Designing a minibinder against a Clostridia DUF2513 domain, round by round

The target is a DUF2513 domain-containing protein from Clostridia; the name marks a domain of unknown function. The chain modelled here may be one domain of a longer protein.

Target sequence: MNVNEKIISTKTELLETIKQGVNILDYIKDERDIDFVTNAIVIEKNDEDSYYEETAEIVFKSILYYVLFTDGETKTLNRCKEIAKYGINGIDGINKIRDLVANEERANILFKPVEIASEATAKAVFEKLNERLSKI

The site combines helices with a loop at N46 to D49. Acidic residues (E31, D35, E48, D49, E54, E57, E115) sit among basic ones (R32, K61, R106, K112), around a greasier surface formed by Y51, I58, Y65, I109, L110, P113, I116 and A117.

The binder is a 94-residue minibinder, and three of its helices face the target. In the starting design, helix 1 reaches the loop, helix 2 runs across the middle, and helix 3 covers the I109 to I116 stretch.

Starting binder sequence: MSAEEARERFLRKARRALASGDPEAITLRVLVKGLRAYRALKIKQREEGAPEEAIERADEAYELIDELMRRHREGRTEGTLELLRRLVRFFEEV

Co-folded model of the target and the binder:
Amino acid sequence: MNVNEKIISTKTELLETIKQGVNILDYIKDERDIDFVTNAIVIEKNDEDSYYEETAEIVFKSILYYVLFTDGETKTLNRCKEIAKYGINGIDGINKIRDLVANEERANILFKPVEIASEATAKAVFEKLNERLSKI
Amino acid sequence: MSAEEARERFLRKARRALASGDPEAITLRVLVKGLRAYRALKIKQREEGAPEEAIERADEAYELIDELMRRHREGRTEGTLELLRRLVRFFEEV
């Protein structure tokens, strides 16, 4: 991922760049950059039994697609954090996110796992996601 | 995660669910791994310029994932083992 002529290729480099106040969404050029960003922020354990972490990454990717590709949206990481916070407010907050992502096909597809989960499971997913986002 | 790693993680969980013979073993955990494997495959196909036939087969695999998720939401277990078996066969062949 290229940021102001600097190649960012590790989680540590990405988090440091975010801490410096760079809006990293400005530098996302393709789906590999999206995957790099969401993996670096959300995935800490990287084991195959981490359902909540894996699902949190997919949901963050859904939010990121919505923010990046919806005309009129504020294309910032803080906007992604704001949207993710809706999900800890129970079914009404989750439905608000669903309504936002419904019009962007790539975001809509990735939202389905939390849409079909029980309210308790979906809330736990958003709690995991917000925990990860609070560190950046 | 590479398309190969995502594929193998899905196959491991899905094969276990199929071996149980129990439709209730087709959990959200299994379906989320299927969705991750599908997305990793689509990215690889786009980067490599996959032929139309491979793209169409991947689109059919997504339809299986989507139907499995819909049946899961609705509590419908009829035929879900057969749908999962078709999805497993697809990923074994890619």

All structures and binding outcomes below are computed; nothing was measured. Each round tests mutations on the working design, meaning the best one so far.

Problem: I would like to ask, if you don't mind, whether L35Q + Y62K is bad news for the binding of the binder.

Solution: Yes, bad news: predicted binding is far worse, and the working design stays. L35 on helix 2 packs against the target's L110 and P113, and Y62 on helix 3 packs against I109. The variant settles into no trustworthy pose, so its new contacts can't be read. A likely reason is that both mutations put polar or charged groups against a greasy surface.

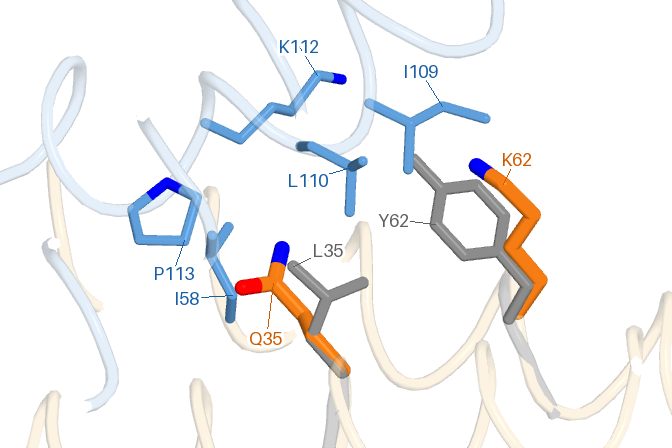
L35Q and Y62K (orange) over the old side chains (gray), laid onto the earlier design's pose, with target residues I58, I109, L110, K112 and P113 in blue. In every panel, a dashed line is a polar contact in that particular model; the discussion ignores those that don't recur across predictions.

Problem: Does V32A + D66N disrupt the binder's association with the target?

Solution: Yes, association is predicted to be strongly disrupted, and the mutations are dropped. V32 on helix 2 fills space against Y51 and P113, while D66 on helix 3 forms a salt bridge with K112. Again the model gives no reliable pose. Alanine is smaller and asparagine has no charge, so lost packing, a lost salt bridge or both could be to blame.

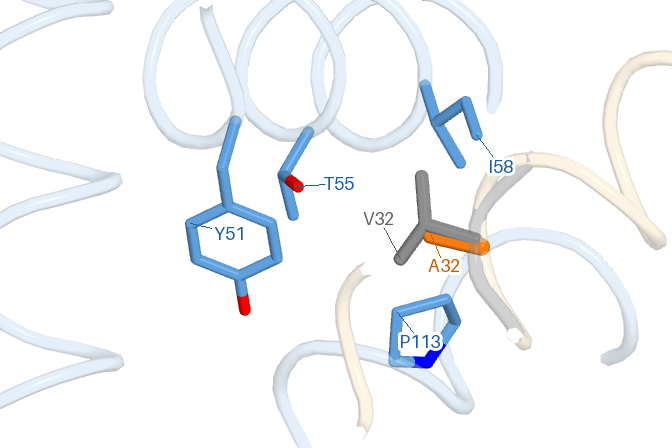
V32A laid onto the earlier design's pose, with target residues Y51, T55, I58 and P113.

Problem: Give me a call on Y62W + M69T: keep, cut, or indifferent?

Solution: Cut; binding is predicted to be far worse. Both residues are on helix 3, Y62 against I109 and M69 against I116, and the variant's pose is too uncertain to show what replaces those contacts. Threonine is shorter and more polar than methionine, which may cost packing on I116. Tryptophan is still a large aromatic, so its share of the loss is unclear.

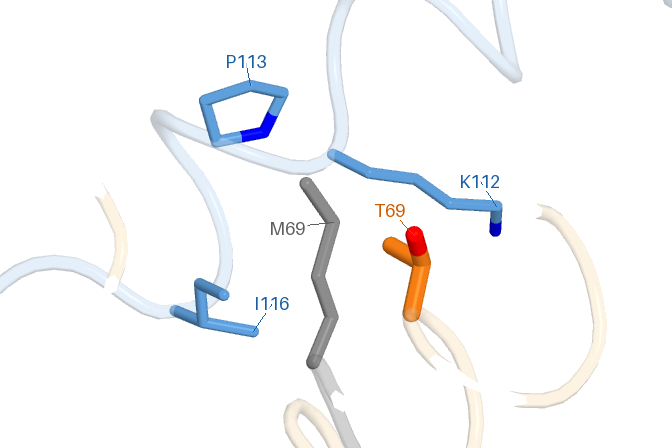
M69T, with target residues K112, P113 and I116.

Problem: Evaluate how E47A + R73G affects this binder compared with the working design.

Solution: It probably matches the working design, which is kept unchanged. E47 on helix 2 loses its salt bridge and packing with R32, and R73 on helix 3 loses its salt bridge with E115 and most of its contact with I116. Elsewhere, R36 gains a salt bridge with E54 and M69 packs against K112, while R39 no longer packs on L110. The gains may offset the losses.

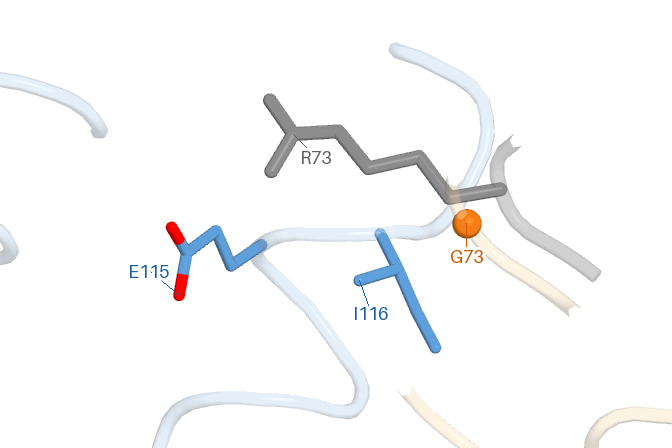
R73G, with target residues E115 and I116.

Problem: Does R29Y + D66R render the binder less effective at binding the target?

Solution: Yes, much less effective, by prediction, so neither mutation is carried forward. R29 on helix 2 packs against Y51, and D66 on helix 3 pairs with K112. No dependable pose emerges. D66R would set a positive charge near the positive K112, a plausible source of repulsion, though R29Y may contribute too.

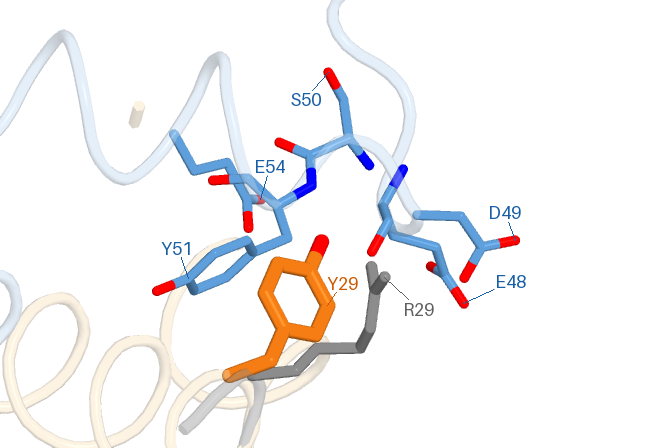
R29Y laid onto the earlier design's pose, with target residues E48, D49, S50, Y51 and E54.

Problem: I would like to ask, if you don't mind, whether R12N + K33H is bad news for the binding of the binder.

Solution: Yes, bad news, with a large predicted loss; the working design stands. R12 on helix 1 had a salt bridge with E48, and K33 on helix 2 had one with E54. Neither replacement keeps a stable target contact. The binder shifts, and L28, R36 and R39 each lose some packing. Weakening the positive charge facing this acidic patch is a likely cause.

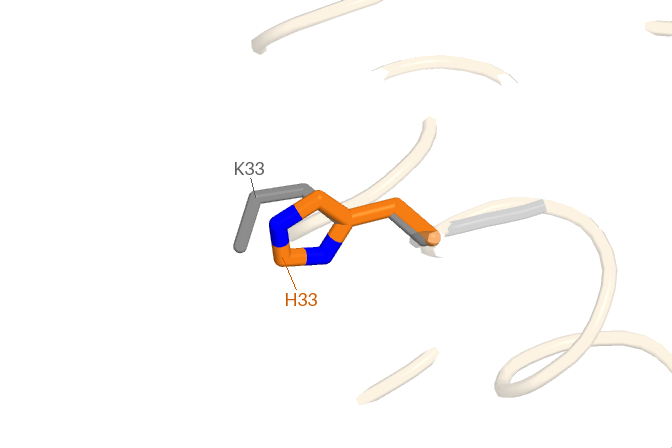
K33H, with the old binder laid onto the new pose; no target residue is close enough to be drawn.

Problem: Does K33R + I43E disrupt the binder's association with the target?

Solution: Yes, association is predicted to be badly disrupted, and both mutations are discarded. Both sit on helix 2, where K33 pairs with E54 and I43 packs against E31 and R32. The new pose can't be trusted. K33R keeps the positive charge, so charge alone doesn't explain a loss there. I43E places an acid near the acidic E31, which may repel.

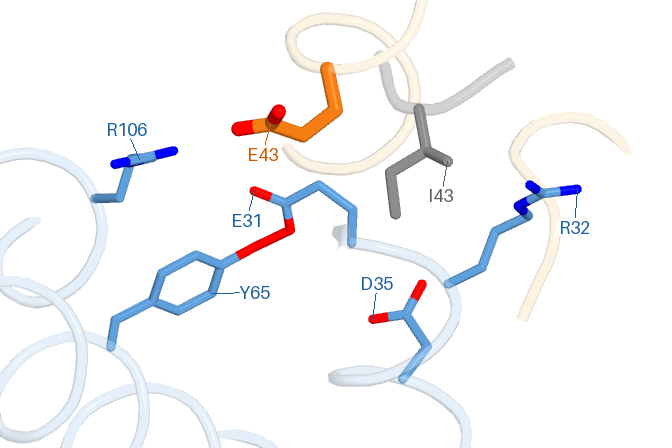
I43E, with target residues E31, R32, D35, Y65 and R106.

Problem: Give me a call on R36Q + R46N: keep, cut, or indifferent?

Solution: Keep; binding is predicted to improve, and both mutations enter the working design. On helix 2, R36 gives up its salt bridge with E57 and its packing on E54, but Q36 still packs on I58. R46 loses its salt bridge with E31, and N46 makes only slight contact there. R39 also moves away from D35 and K61 and packs on R106. The contacts show more lost than gained, so they don't explain the improvement.

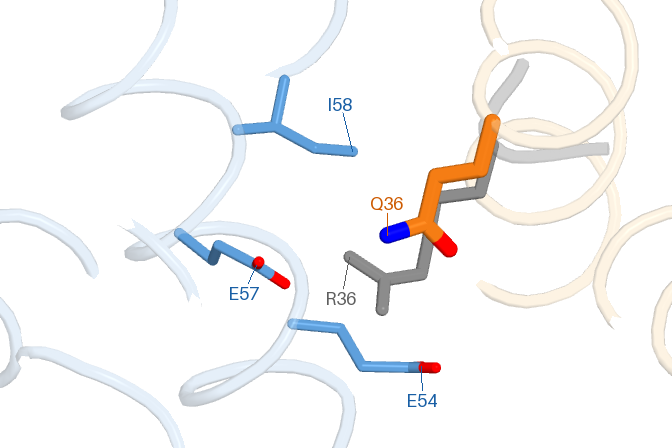
R36Q, with target residues E54, E57 and I58.

Problem: Evaluate how R9P + E47R affects this binder compared with the working design.

Solution: It probably underperforms the working design by a wide margin, so it goes no further. R9 on helix 1 packed on E48, and E47 on helix 2 paired with R32. In a different pose, neither new residue holds a steady target contact. E47R would bring like charges together at R32, and proline tends to disturb helices; the round can't separate the two.

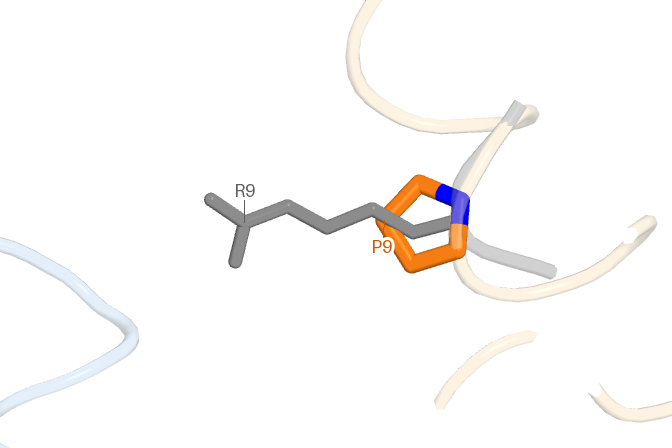
R9P, with the old binder laid onto the new pose; no target residue is close enough to be drawn.

Problem: Does R12Q + K33N render the binder less effective at binding the target?

Solution: Yes, far less effective in the prediction, and the working design is retained. R12 had its salt bridge with E48. K33 had a side-chain hydrogen bond to the backbone of E48, packing on E48 and a salt bridge with E54. The pose changes and both positions lose touch with the target. Both mutations remove positive charge facing acids, the likeliest reason.

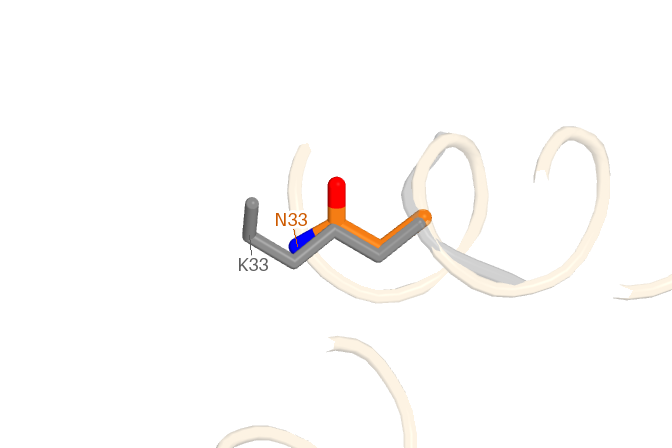
K33N, with the old binder laid onto the new pose; no target residue is close enough to be drawn.

Problem: I would like to ask, if you don't mind, whether R39F + I43Y is bad news for the binding of the binder.

Solution: Yes, bad news: the predicted drop is large, and the mutations are rejected. On helix 2, R39 gives up a salt bridge with E31, but F39 packs on Y65, R106 and L110. Y43 still touches E31 but no longer R32, and E47 stops packing on R32. With so much packing preserved, the contacts don't account for the size of the drop.

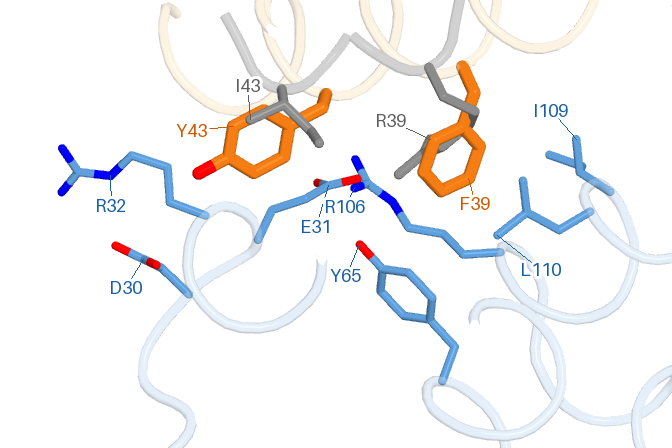
R39F and I43Y, with target residues D30, E31, R32, Y65, R106, I109 and L110.

Problem: Does R9K + E47L disrupt the binder's association with the target?

Solution: No, association is predicted to be about unchanged, so the working design stays as it is. K9 on helix 1 loses the packing on E48, and L47 on helix 2 keeps packing on R32 without the salt bridge. R12 also loses its salt bridge with E48, and K33 its hydrogen bond to that residue's backbone. Leucine's retained packing may soften the loss of charge pairing.

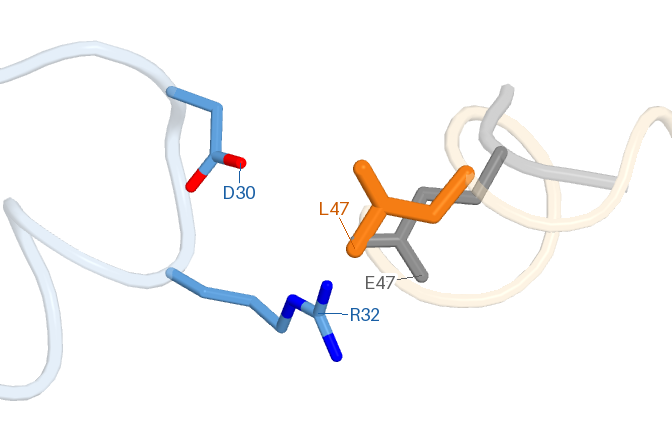
E47L, with target residues D30 and R32.

Problem: Give me a call on R39H + H72Y: keep, cut, or indifferent?

Solution: Keep; binding is predicted to improve, and both mutations join the working design. On helix 2, R39 loses its salt bridge with E31 and its packing on R106, while H39 packs on K61, Y65 and L110. On helix 3, H72 had no steady contact, but Y72 packs on I116. V32 also regains contact with Y51. Added aromatic packing is a reasonable explanation, though the two mutations can't be credited separately.

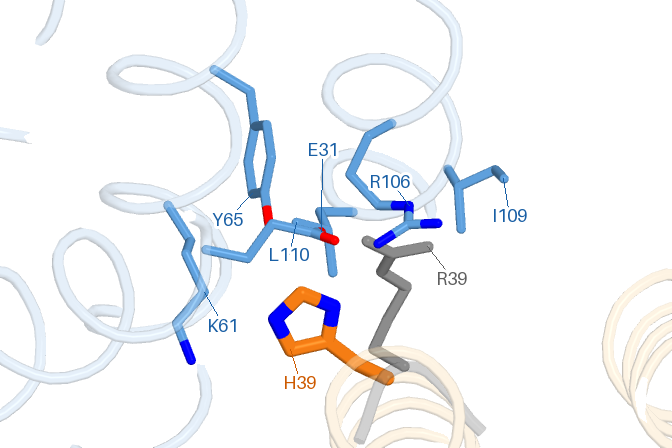
R39H, with target residues E31, K61, Y65, R106, I109 and L110.

Problem: Evaluate how H39K + I43Y affects this binder compared with the working design.

Solution: It probably underperforms the working design heavily, so H39 and I43 remain. K39 packs only on L110, losing K61 and Y65; Y43 still packs on E31, as I43 did. V32 loses Y51 as well. A positive lysine may sit poorly near the positive K61, but I43Y could share the blame.

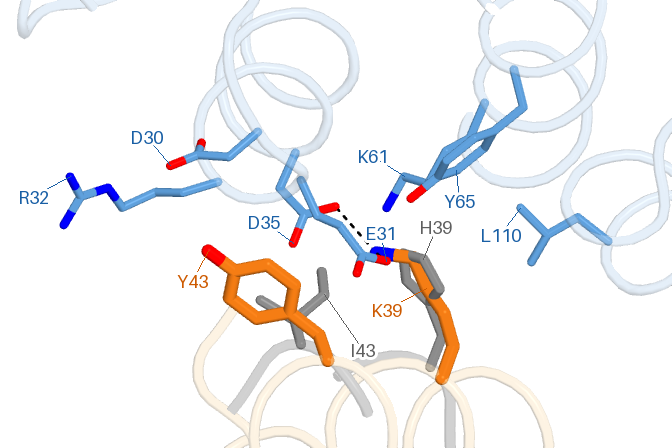
H39K and I43Y, with target residues D30, E31, R32, D35, K61, Y65 and L110.

Problem: Does L28M + K33M render the binder less effective at binding the target?

Solution: Yes, much less effective, the model predicts, and neither is adopted. Both are on helix 2. M28 keeps Y51 and I116 but loses A117. M33 loses the hydrogen bond to the backbone of E48 and the salt bridge with E54, and Y72 comes off I116. Since M28 keeps most of its packing, the lost charge at 33 is the likelier culprit, though this isn't proven.

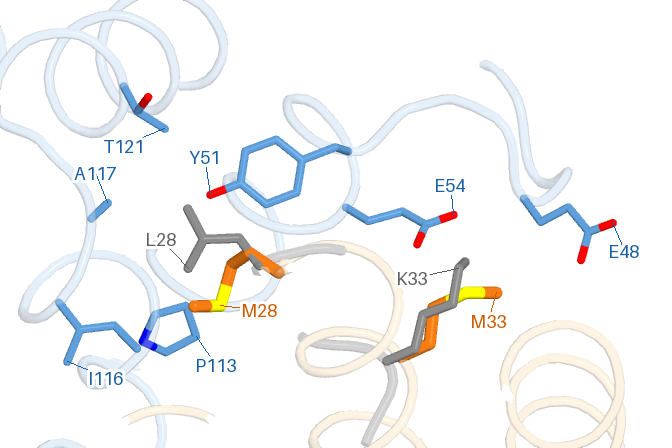
L28M and K33M, with target residues E48, Y51, E54, P113, I116, A117 and T121.

Problem: I would like to ask, if you don't mind, whether R29D + M69R is bad news for the binding of the binder.

Solution: Yes, bad news, with binding predicted to be far worse; the working design holds. R29 on helix 2 hydrogen-bonds to the backbone of D49 and packs on Y51, and M69 on helix 3 packs on I116. No firm pose appears for the variant. R29D puts a negative charge near D49, and M69R a charge against greasy I116; either could hurt.

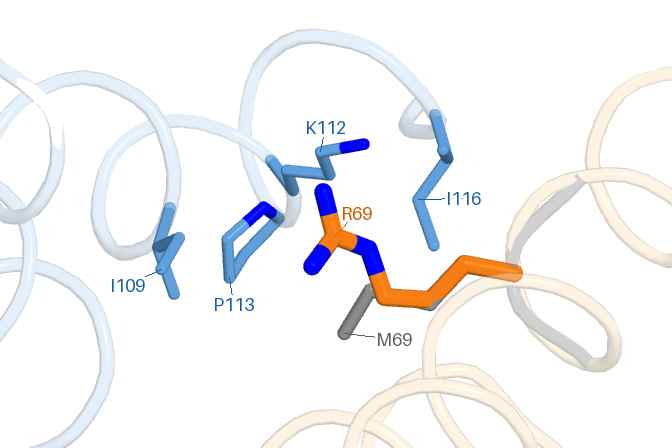
M69R laid onto the earlier design's pose, with target residues I109, K112, P113 and I116.

Problem: Does R12K + N46D disrupt the binder's association with the target?

Solution: Yes, association is predicted to be severely disrupted, and the mutations are left out. K12 on helix 1 keeps the positive charge but loses the salt bridge with E48. On helix 2, N46 barely met E31, and D46 now brings a like charge close to it. That repulsion is a plausible reason, alongside the lost salt bridge.

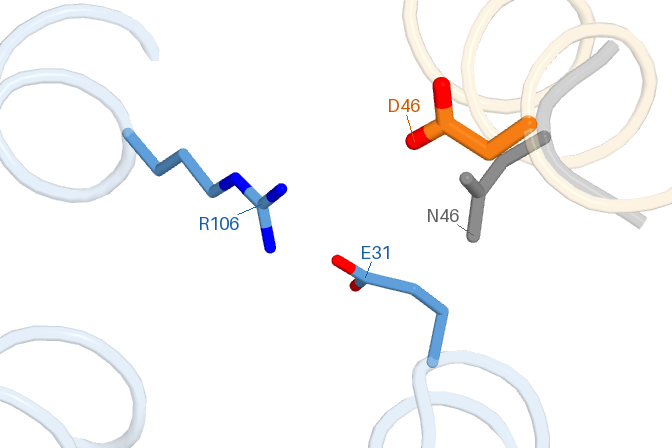
N46D, with target residues E31 and R106.

The best design overall is therefore the start plus R36Q, R46N, R39H and H72Y, predicted to bind better than the start, with a confident modelled interface.

Final binder sequence: MSAEEARERFLRKARRALASGDPEAITLRVLVKGLQAYHALKIKQNEEGAPEEAIERADEAYELIDELMRRYREGRTEGTLELLRRLVRFFEEV

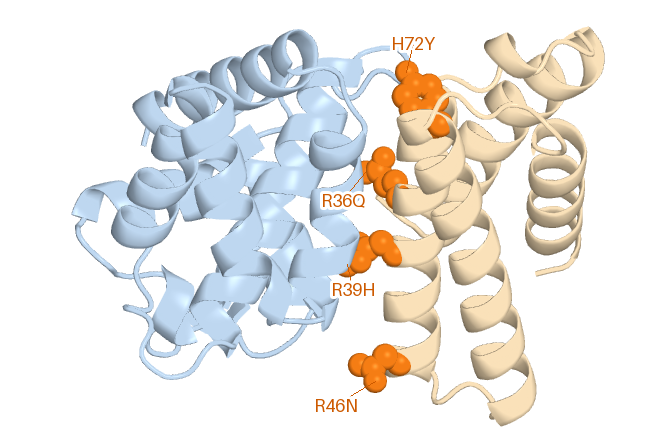
The whole final complex, target in pale blue and binder in pale orange, with the side chains that differ from the start as orange spheres.

What does this target want from a binder? The predictions favor positive side chains facing its acidic loop and neighboring helix: R12 toward E48, K33 toward E48 and E54, and R29 by D49 and Y51. Every substitution tried at these positions came with a large predicted loss, even the charge-keeping R12K and K33R, but always alongside another mutation.

They also favor greasy or aromatic packing: L28, V32 and L35 on helix 2 around Y51, P113, I116 and A117, and Y62 and M69 on helix 3 against I109 and I116. D66 is best left acidic to pair with K112, and I43 left as isoleucine, since both glutamate and tyrosine fared badly there. These lessons, too, rest on paired mutations.

Other positions look more flexible. At 47, alanine and leucine were tolerated, while arginine, facing R32, appeared in a losing pair. At 39, histidine is favored over arginine, phenylalanine and lysine, though its gain came with Y72. Glutamine at 36 and asparagine at 46 improved the design together, so a salt bridge isn't always worth keeping. What to avoid is clearer: polar groups against the greasy patch, and like charges near E31, R32, D49 or K112.